Target, the flavodoxin-like protein MioC from Gammaproteobacteria: MANYEIIVGTVLGASEYVADALKETLEANGDSASIHLEPEFTALSLQNTWLICTSTHGAGDLPDNILPFAKQLKSQQLNDVEFLVVGLGDSSYDTYCYGAEKMQQLLQKCGAKQLHQPLHIDVLHHPIPEDPAVEWLNAFLQSR

Starting antibody Fv: VH: QVQLQESGPGLVKPSETLSLTCTVSGFSIKSSFIHWVRQAPGKGLEWLGVISGGGSAYYNTPFTSRLTISVDTSKNQFSLKLSSVTAADTAVYYCARFRRGPSNHWGQGTLVTVSS VL: EIVLTQSPDFQSVTPKEKVTITCRASQSVSKYLHWYQQKPDQSPKLLIKHASTLLSGIPSRFSGSGSGTDFTLTINSLEAEDAATYYCQQYTGNLITFGQGTKLEIK

This is the structural model for those sequences.
Amino acid sequence: MANYEIIVGTVLGASEYVADALKETLEANGDSASIHLEPEFTALSLQNTWLICTSTHGAGDLPDNILPFAKQLKSQQLNDVEFLVVGLGDSSYDTYCYGAEKMQQLLQKCGAKQLHQPLHIDVLHHPIPEDPAVEWLNAFLQSR
Amino acid sequence: QVQLQESGPGLVKPSETLSLTCTVSGFSIKSSFIHWVRQAPGKGLEWLGVISGGGSAYYNTPFTSRLTISVDTSKNQFSLKLSSVTAADTAVYYCARFRRGPSNHWGQGTLVTVSS
Amino acid sequence: EIVLTQSPDFQSVTPKEKVTITCRASQSVSKYLHWYQQKPDQSPKLLIKHASTLLSGIPSRFSGSGSGTDFTLTINSLEAEDAATYYCQQYTGNLITFGQGTKLEIK
């Protein structure tokens, strides 16, 4: 049994729907998960696995709802933190999934360990992004 | 306790702009997505669009030229403006908070009649 | 855009009977299909999310099933208070669509 912190960056809610599907999948596997739409560093357990689920705002920025969290992390040492990344993006933009890439790079710079290759979901190709996200998570869960 | 309440004039003249306000409480606007849905008398539910607390909005295709949805976070208010209305825009208008796909938090709805 | 088609549009029903309402999606929505009840002069009320998950406080006589394109809402032993219009709803991308509704009236 493992415990997860699902950290959501979202512009219009699609990443939260994906996060809900990922939480359901984790619970079906006997794990526990909490979804954070206004994440605060001090409220997250460093012993839990962090699951980043984020879209990208306009010009390649993080969505507004997780910007404060990203700023909190810049001064932290996260060597005990393990994490996974799922990104939602639109492949018609040069900034495709930059939000997920920024979070991945920030966490790695802070010393956190990435547990699996990141998933980037093209919403133009996947009108139900929950399905590829769940498939990807199940593959990770079987590999551990 | 999550609450949403629509308000606005009940009567709008054809060709004018319909304006509604949704006042909310009991949840964080910053991380919320407010949707507008309408229902013509005796008809089904029609989704109009969504706005985030940060001001990002997306509109259903038939309404993209006439619809504006906005937010004022200092007042806990979301607003809807529909321009160039006709009798076909007569409906009960709802605001609703959607989370994790569907919504269990709807306003009571407000009837807007478009008539000369 | 995904079109949701409900059947029937209208049904006159007898209390204690089993009632079945269907919703067909024009493309697969996986399990991400939701059911609402709307009584006259009321806002919609969520009954079931993700095809089969009953919301807290909803009577157990309501159940949902299906995945992909074909979904069913079942009322097992109808009660008079269940007279309402029922809608299915899906969410893809940023777009929400509803079925056209199924009205149940008591005989």
């Amino acid at each position: 049994m493992a415990n997860y912190e699902i950290i959501v960056g979202t512009v219009l809610g699609a990443s939260e729907y994906v996060a809900d599907a990922l939480k359901e999948t984790l619970e079906a596997n006997g794990d526990s998960a909490s979804i954070h739409l206004e994440p605060e560093f001090t409220a997250l357990s460093l012993q839990n696995t962090w699951l980043i689920c984020t879209s990208t705002h306009g010009a390649g920025d993080l969505p507004d709802n997780i910007l404060p969290f990203a700023k909190q992390l810049k001064s932290q040492q996260l060597n005990d933190v393990e994490f996974l990344v799922v990104g939602l993006g639109d492949s018609s933009y040069d900034t495709y999934c930059y939000g997920a890439e920024k979070m991945q790079q920030l966490l790695q710079k802070c010393g956190a360990k990435q547990l699996h290759q990141p998933l980037h979901i093209d919403v133009l190709h996947h009108p139900i992004p929950e399905d590829p996200a769940v498939e990807w998570l199940n593959a990770f869960l079987q590999s551990r | 306790q999550v609450q949403l309440q629509e308000s606005g004039p009940g009567l709008v003249k054809p060709s004018e702009t319909l304006s509604l306000t949704c006042t909310v409480s009991g949840f964080s606007i910053k991380s919320s997505f407010i949707h507008w849905v309408r229902q013509a008398p005796g008809k089904g539910l029609e989704w109009l669009g969504v706005i985030s607390g940060g001001g990002s909005a997306y509109y259903n295709t038939p309404f993209t030229s006439r619809l504006t949805i906005s937010v004022d976070t200092s007042k806990n208010q979301f607003s809807l403006k529909l321009s160039s209305v006709t009798a076909a825009d007569t409906a009960v208008y709802y605001c609703a908070r959607f989370r994790r796909g569907p919504s269990n938090h709807w306003g009571q709805g407000t009837l807007v009649t478009v008539s000369s | 855009e995904i079109v949701l088609t409900q059947s029937p549009d209208f049904q006159s029903v007898t209390p204690k009977e089993k009632v079945t309402i269907t919703c067909r999606a024009s493309q697969s929505v996986s399990k991400y299909l939701h059911w609402y009840q709307q009584k006259p002069d009321q806002s919609p009320k969520l009954l079931i999310k993700h095809a089969s998950t009953l919301l807290s406080g909803i009577p157990s006589r309501f159940s949902g099933s299906g995945s992909g394109t074909d979904f069913t809402l079942t009322i097992n032993s109808l009660e008079a208070e269940d007279a309402a219009t029922y809608y299915c709803q899906q969410y893809t991308g940023n777009l929400i669509t509803f079925g056209q509704g199924t009205k149940l009236e008591i005989k």

The site spanned the MioC loop around Leu12, the following helix with its acidic Glu16, Asp20 and Glu24, and flanking patches at Leu37–Glu38 and Pro127–Asp131. Antibody residues are marked heavy or light, all others belong to MioC, and numbering is sequential along each chain. All structures and binding effects came from computation rather than experiment. Each mutant was made from and compared with the parent, the best design up to that point.

## Mutant 1

Light tyrosine 32, which lay against Ile128 and Glu130, was changed to threonine, and light asparagine 94, against Leu12, to aspartate. The mutant was predicted to bind far worse and was set aside. It could not be placed reliably on MioC, perhaps because it lost a ring or put a charge beside leucine.

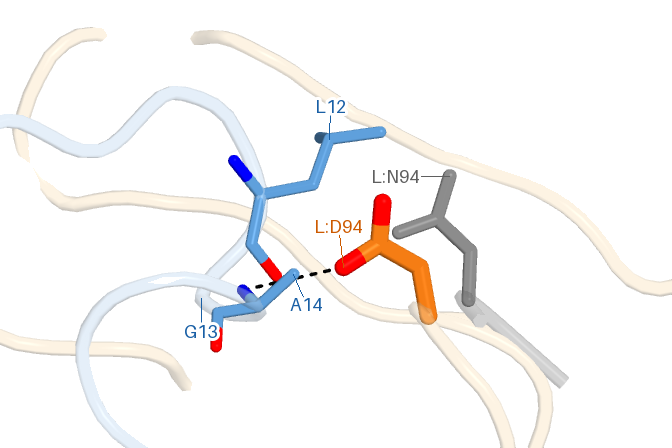
Light asparagine 94 (gray) to aspartate (orange), with target Leu12, Gly13 and Ala14 in blue. The close-ups each come from a single predicted structure, whose polar contacts are dashed; the text counts only contacts that most of the models share.

## Mutant 2

Heavy alanine 57 to leucine was paired with heavy arginine 99 to lysine. The alanine had grazed Leu12, and the arginine had formed a salt bridge with Glu16. Predicted binding was far worse, with no dependable complex, so the parent stayed. Lysine keeps the charge but may not reproduce arginine's forked hydrogen bonding; alternatively, leucine may have been too bulky.

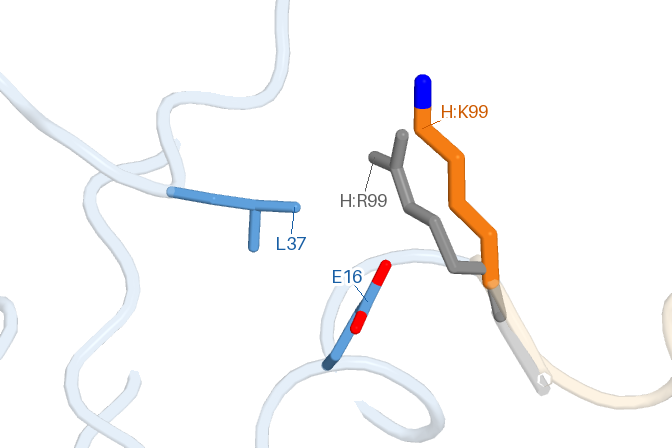
Heavy arginine 99 to lysine, beside target Glu16 and Leu37.

## Mutant 3

Heavy phenylalanine 33, which covered Thr10 through Gly13, was changed to isoleucine, and heavy serine 56, which skimmed Val11, Leu12 and His57, to glutamate. This mutant was predicted to bind better and became the parent.

Heavy Ile33 rested on Leu12 and heavy Glu56 on Val11. Light Tyr32 reached Ala21, and Asp20 gained a salt bridge with light Lys49 and a hydrogen bond with light His50, while heavy Arg100 lost its bridge to Glu16. A smaller side chain against the loop may have let the light chain settle closer, although neither mutation was tested alone.

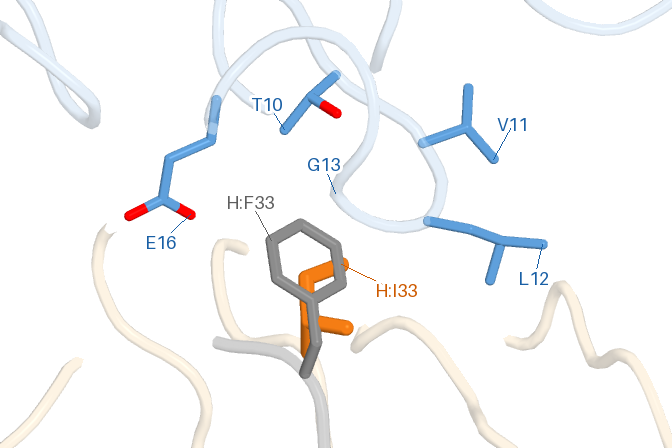
Heavy phenylalanine 33 to isoleucine, with target Thr10 through Gly13 and Glu16.

## Mutant 4

Heavy serine 31, hydrogen-bonded to Glu38, was changed to glycine, and light serine 28, at the edge of Ile128, to threonine. Predicted binding was about the same, and the parent was kept. The glycine only brushed Glu38 and Asn65, and the threonine remained peripheral. Heavy Arg100 exchanged its Glu16 contacts for a salt bridge with Asp20, possibly offsetting the lost serine bond.

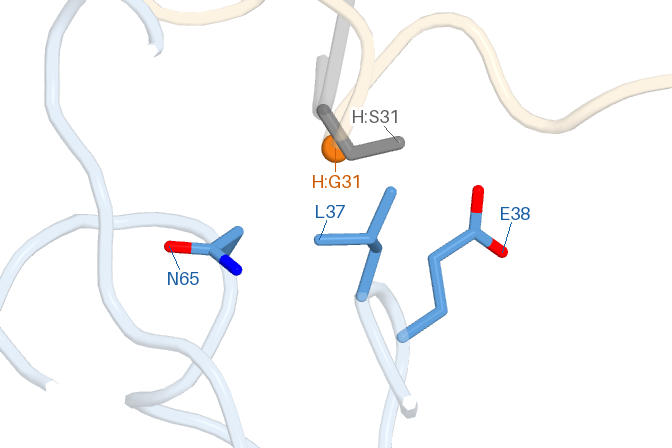
Heavy serine 31 to glycine, near target Leu37, Glu38 and Asn65.

## Mutant 5

The mutations were heavy serine 52 to phenylalanine and heavy arginine 100 to serine. The serine had grazed Val11 and Leu12. The arginine had contacted Glu16, Asp20 and Ile35, bonding to the Glu16 backbone while lying near the like-charged Lys23. The pair was predicted to bind far worse and was dropped. No credible complex emerged; crowding of the loop and lost packing on the helix were both plausible causes.

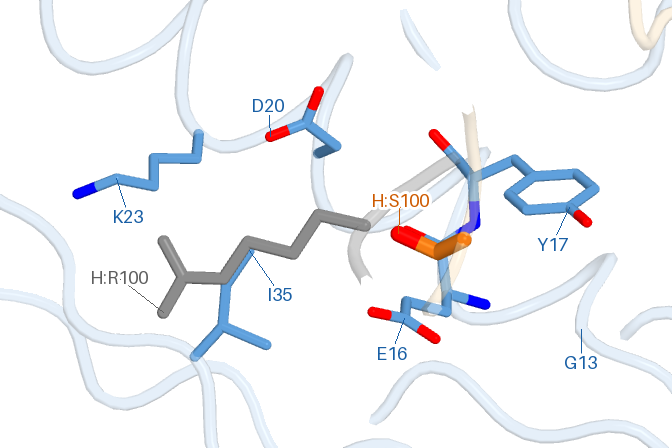
Heavy arginine 100 to serine, overlaid on the parent's pose near target Glu16, Asp20, Lys23 and Ile35.

## Mutant 6

Heavy serine 28 to asparagine accompanied light serine 30 to phenylalanine. The heavy serine had hydrogen-bonded to Glu38; the light one had bonded to Asp131 and touched Ile128. Modelled binding was far worse, leaving the parent in place. The binding geometry was uncertain, but small hydroxyl groups probably suited these carboxylates better than larger replacements.

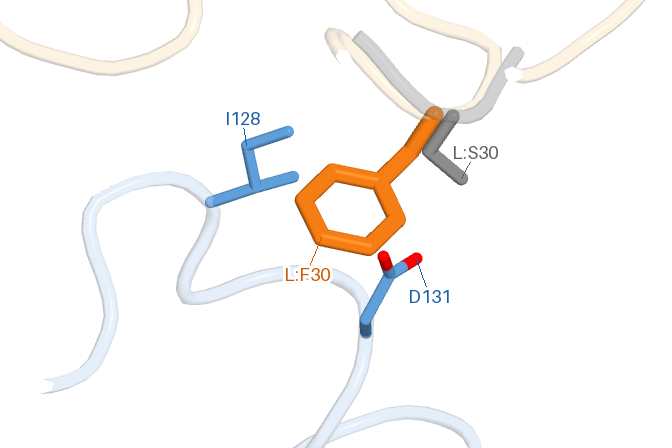
Light serine 30 to phenylalanine, overlaid on the parent's pose beside target Ile128 and Asp131.

## Mutant 7

Heavy glycine 101, in marginal contact with Glu16 and Tyr17, was changed to leucine, and light threonine 92, against Pro127 and Ile128, to isoleucine. The mutant was predicted to bind about as well as the parent, which was retained. The isoleucine kept both contacts, presumably because it shares threonine's branching. The leucine found no lasting partner, though heavy Phe98 gained a backbone hydrogen bond with Tyr17.

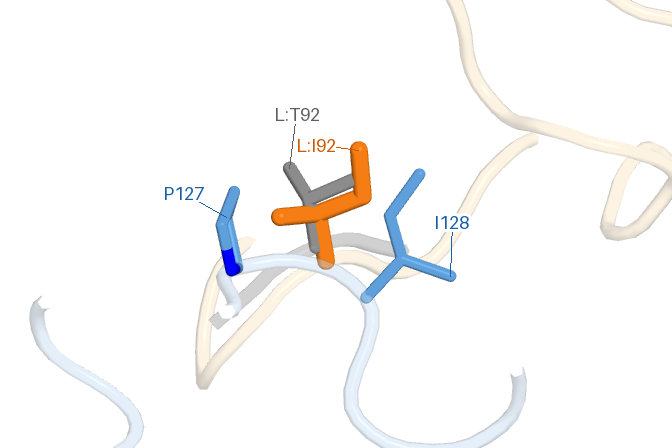
Light threonine 92 to isoleucine, beside target Pro127 and Ile128.

## Mutant 8

Heavy valine 50, which touched Leu12, and heavy glycine 101, which skirted Glu16 and Tyr17, were both changed to aspartate. Far worse binding was predicted, and neither mutation was kept. No trustworthy structure resulted, but carboxylates would be expected to suit neither hydrophobic Leu12 nor acidic Glu16.

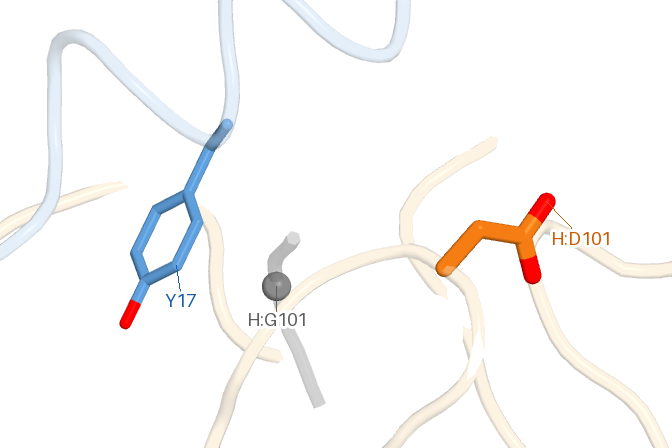
Heavy glycine 101 to aspartate, overlaid on the parent's pose beside target Tyr17.

## Mutant 9

Light tyrosine 32 to histidine was combined with light threonine 92 to isoleucine. The tyrosine had spanned Ala21, Ile128 and Glu130, and the threonine Pro127 and Ile128. This combination was predicted to bind far worse and was discarded. Its placement was unresolved, but the isoleucine had been tolerated in mutant 7, making the smaller, more polar histidine the likelier cause.

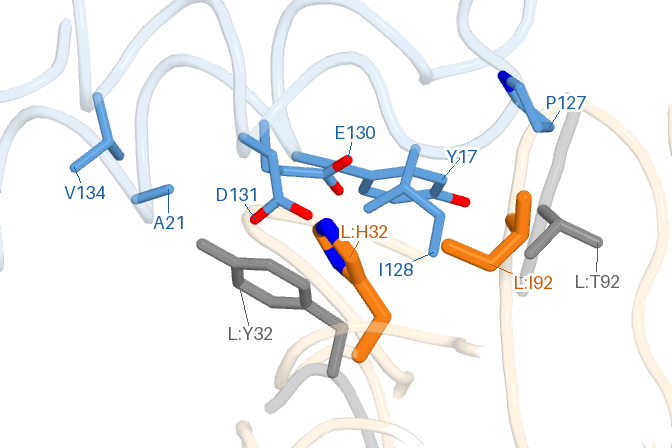
Light tyrosine 32 to histidine and threonine 92 to isoleucine, overlaid on the parent's pose near target Ala21, Pro127, Ile128 and Glu130.

## Mutant 10

Light tyrosine 91, which leaned on Tyr17, was changed to asparagine, and light threonine 92, on Pro127 and Ile128, to valine. Predicted binding was worse, so the parent stood. Valine preserved its packing, whereas asparagine scarcely reached Tyr17. Light Tyr32 also lost Ala21, and light His50 lost Asp20, suggesting that the missing ring had helped seat the light chain.

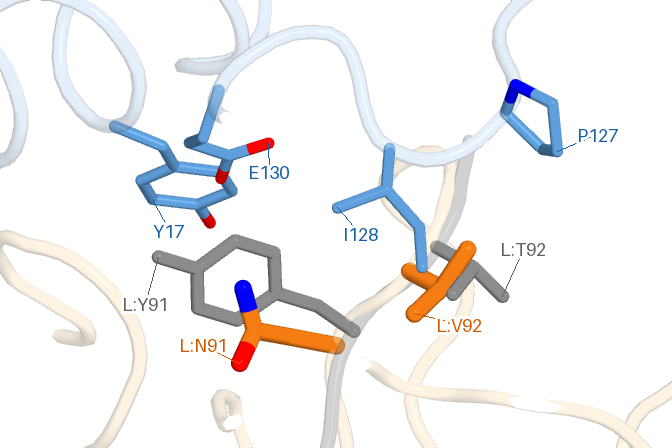
Light tyrosine 91 to asparagine and threonine 92 to valine, with target Tyr17, Pro127 and Ile128.

## Mutant 11

Light serine 30 to phenylalanine was joined by light tyrosine 32 to asparagine. Both original residues had touched Ile128, with the serine also bonding to Asp131 and the tyrosine meeting Ala21 and Glu130. The mutant was predicted to bind far worse and was not carried forward. It adopted no convincing orientation, possibly because two neighbouring holds on one patch were disturbed.

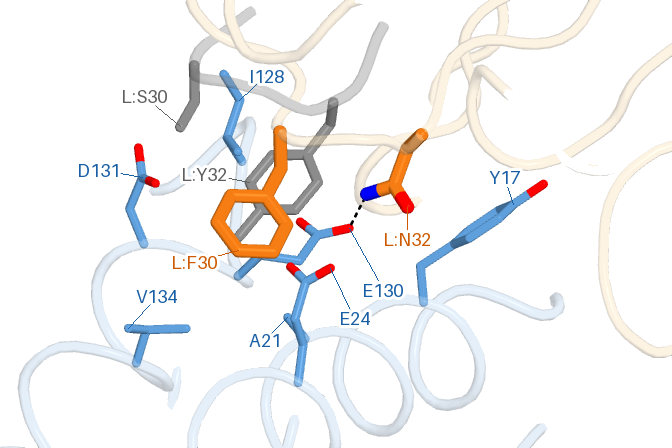
Light serine 30 to phenylalanine and tyrosine 32 to asparagine, with target Ala21, Ile128, Glu130 and Asp131.

## Mutant 12

Heavy serine 31, bonded to Glu38, was changed to asparagine, and light threonine 92, against Pro127 and Ile128, to methionine. Computed binding was far worse, and the parent remained. There were no reliable contacts to explain this. These positions had accepted glycine and isoleucine, respectively, so a longer side chain at either may have fitted poorly.

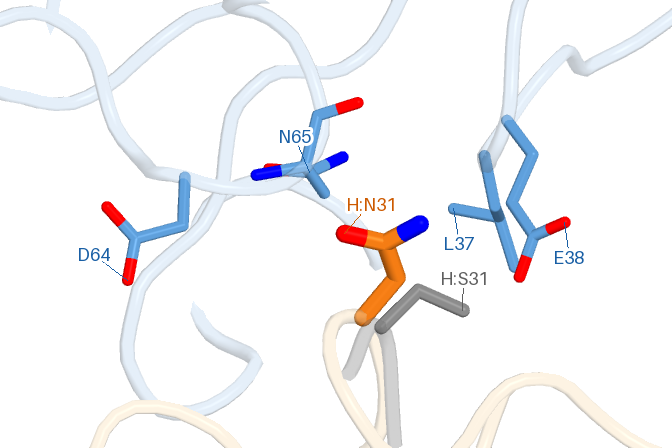
Heavy serine 31 to asparagine, overlaid on the parent's pose near target Leu37, Glu38 and Asn65.

## Mutant 13

Heavy isoleucine 33, resting on Leu12, was changed to valine, and light serine 30, the partner of Ile128 and Asp131, to isoleucine. Binding was predicted to be far worse, and both were dropped. The complex was poorly defined, as with every replacement of light Ser30. That pattern implicated the serine, though reduced packing on Leu12 could have contributed.

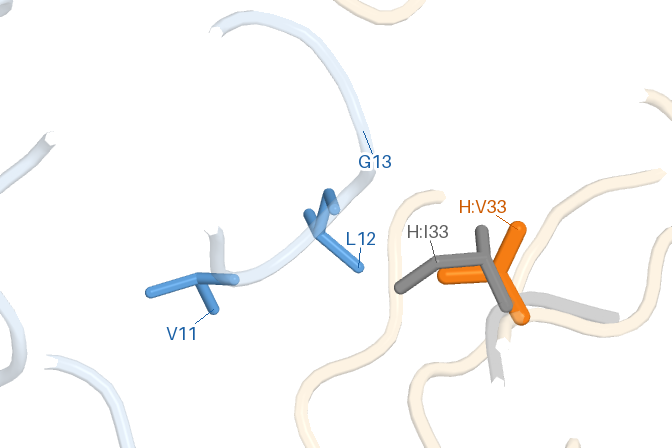
Heavy isoleucine 33 to valine, overlaid on the parent's pose beside target Val11, Leu12 and Gly13.

## Mutant 14

Heavy alanine 57 to threonine was paired with heavy arginine 100 to phenylalanine. The alanine had no consistent partner, while the arginine lay along Glu16, Asp20 and Ile35, near Lys23. Predicted to bind better, this mutant replaced the parent.

The phenylalanine lay against Asp20, and the threonine brushed Leu12. Heavy Ser31 gained contact with Leu37 and heavy Glu56 with Leu12, while light His50 released Asp20. The ring may have relieved repulsion from Lys23 while retaining bulk that serine lacked in mutant 5, but its effect was not separated from the threonine's.

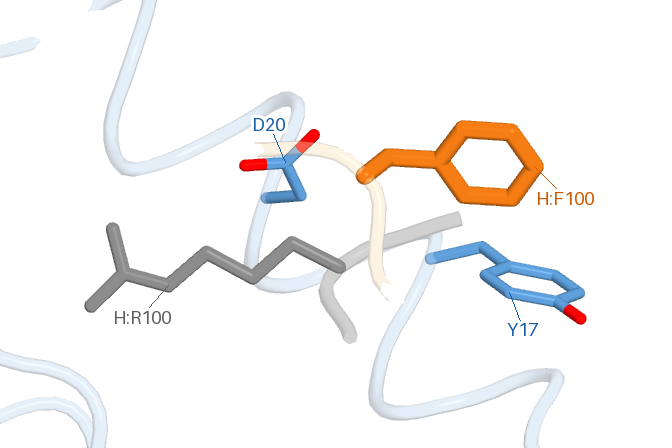
Heavy arginine 100 to phenylalanine near target Tyr17 and Asp20, with the earlier antibody overlaid on the new pose.

## Mutant 15

Heavy serine 31 was changed to glycine and heavy glutamate 56 to serine. The former had touched Leu37 and bonded to Glu38; the latter had covered Val11 and Leu12 and bonded to His57. Predicted binding was essentially unchanged, and the parent was kept. Both new residues made only glancing contacts, but light His50 regained Asp20 and reached Ala21, perhaps compensating.

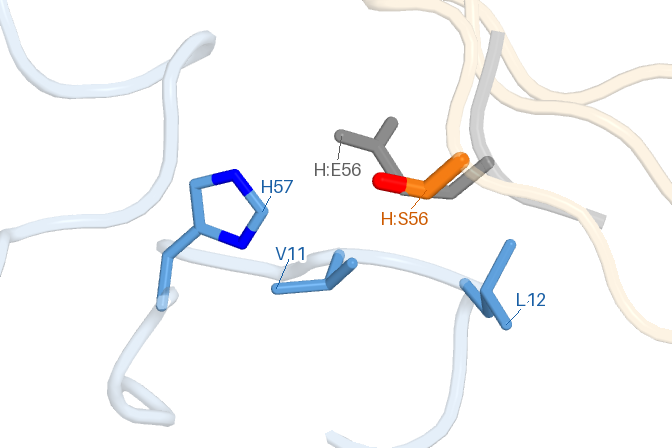
Heavy glutamate 56 to serine, with target Val11, Leu12 and His57.

## Mutant 16

Heavy lysine 30, which grazed Glu38, was changed to histidine, and light tyrosine 32, against Ala21, Ile128 and Glu130, to lysine. The mutant was predicted to bind far worse and was set aside.

The histidine skimmed Asn65, and the new lysine met Tyr17 and formed a salt bridge with Glu130. Light Tyr91 gained a bond to the Leu12 backbone, but heavy Ser28, Ser31 and Glu56 lost their respective links to Glu38, Leu37 and His57. An added charge pair apparently could not replace the ring's packing.

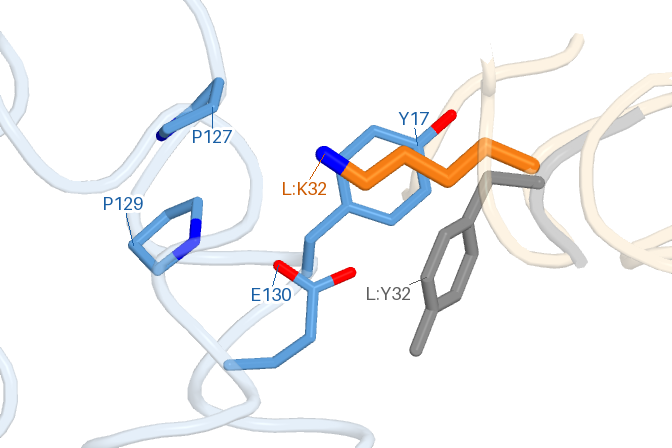
Light tyrosine 32 to lysine near target Tyr17 and Glu130, with the parent overlaid on the new pose.

## Final design

The best design was mutant 14: VH: QVQLQESGPGLVKPSETLSLTCTVSGFSIKSSIIHWVRQAPGKGLEWLGVISGGGETYYNTPFTSRLTISVDTSKNQFSLKLSSVTAADTAVYYCARFRFGPSNHWGQGTLVTVSS VL: EIVLTQSPDFQSVTPKEKVTITCRASQSVSKYLHWYQQKPDQSPKLLIKHASTLLSGIPSRFSGSGSGTDFTLTINSLEAEDAATYYCQQYTGNLITFGQGTKLEIK

It carried heavy Ile33, Glu56, Thr57 and Phe100, had a confidently modelled interface, and was predicted to bind far better than the starting antibody.

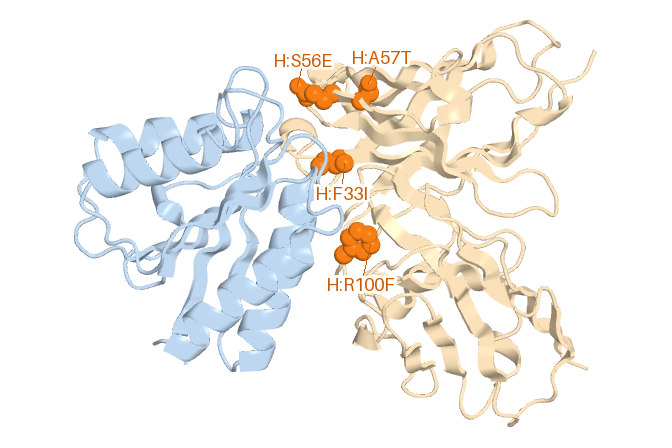
The final complex, with MioC pale blue, the antibody pale orange and side chains differing from the start as orange spheres.

Because mutations came in pairs, preferences at single positions remained inferences. In the light chain, the predictions favored tyrosine at 32 against Ala21, Ile128 and Glu130, tyrosine at 91 against Tyr17, a small hydroxyl at 30 for Asp131, and a branched side chain at 92 beside Pro127. In the heavy chain, they favored aliphatic residues at 33 and 50 near Leu12, arginine at 99 for Glu16, and a bulky, uncharged residue at 100 over Asp20.

Heavy positions 31 and 56 tolerated smaller side chains. The predictions disfavored aspartate beside Leu12 or Glu16, enlargement of the contacting serines, and replacement of light Tyr32 or Tyr91, even when a salt bridge was gained in exchange.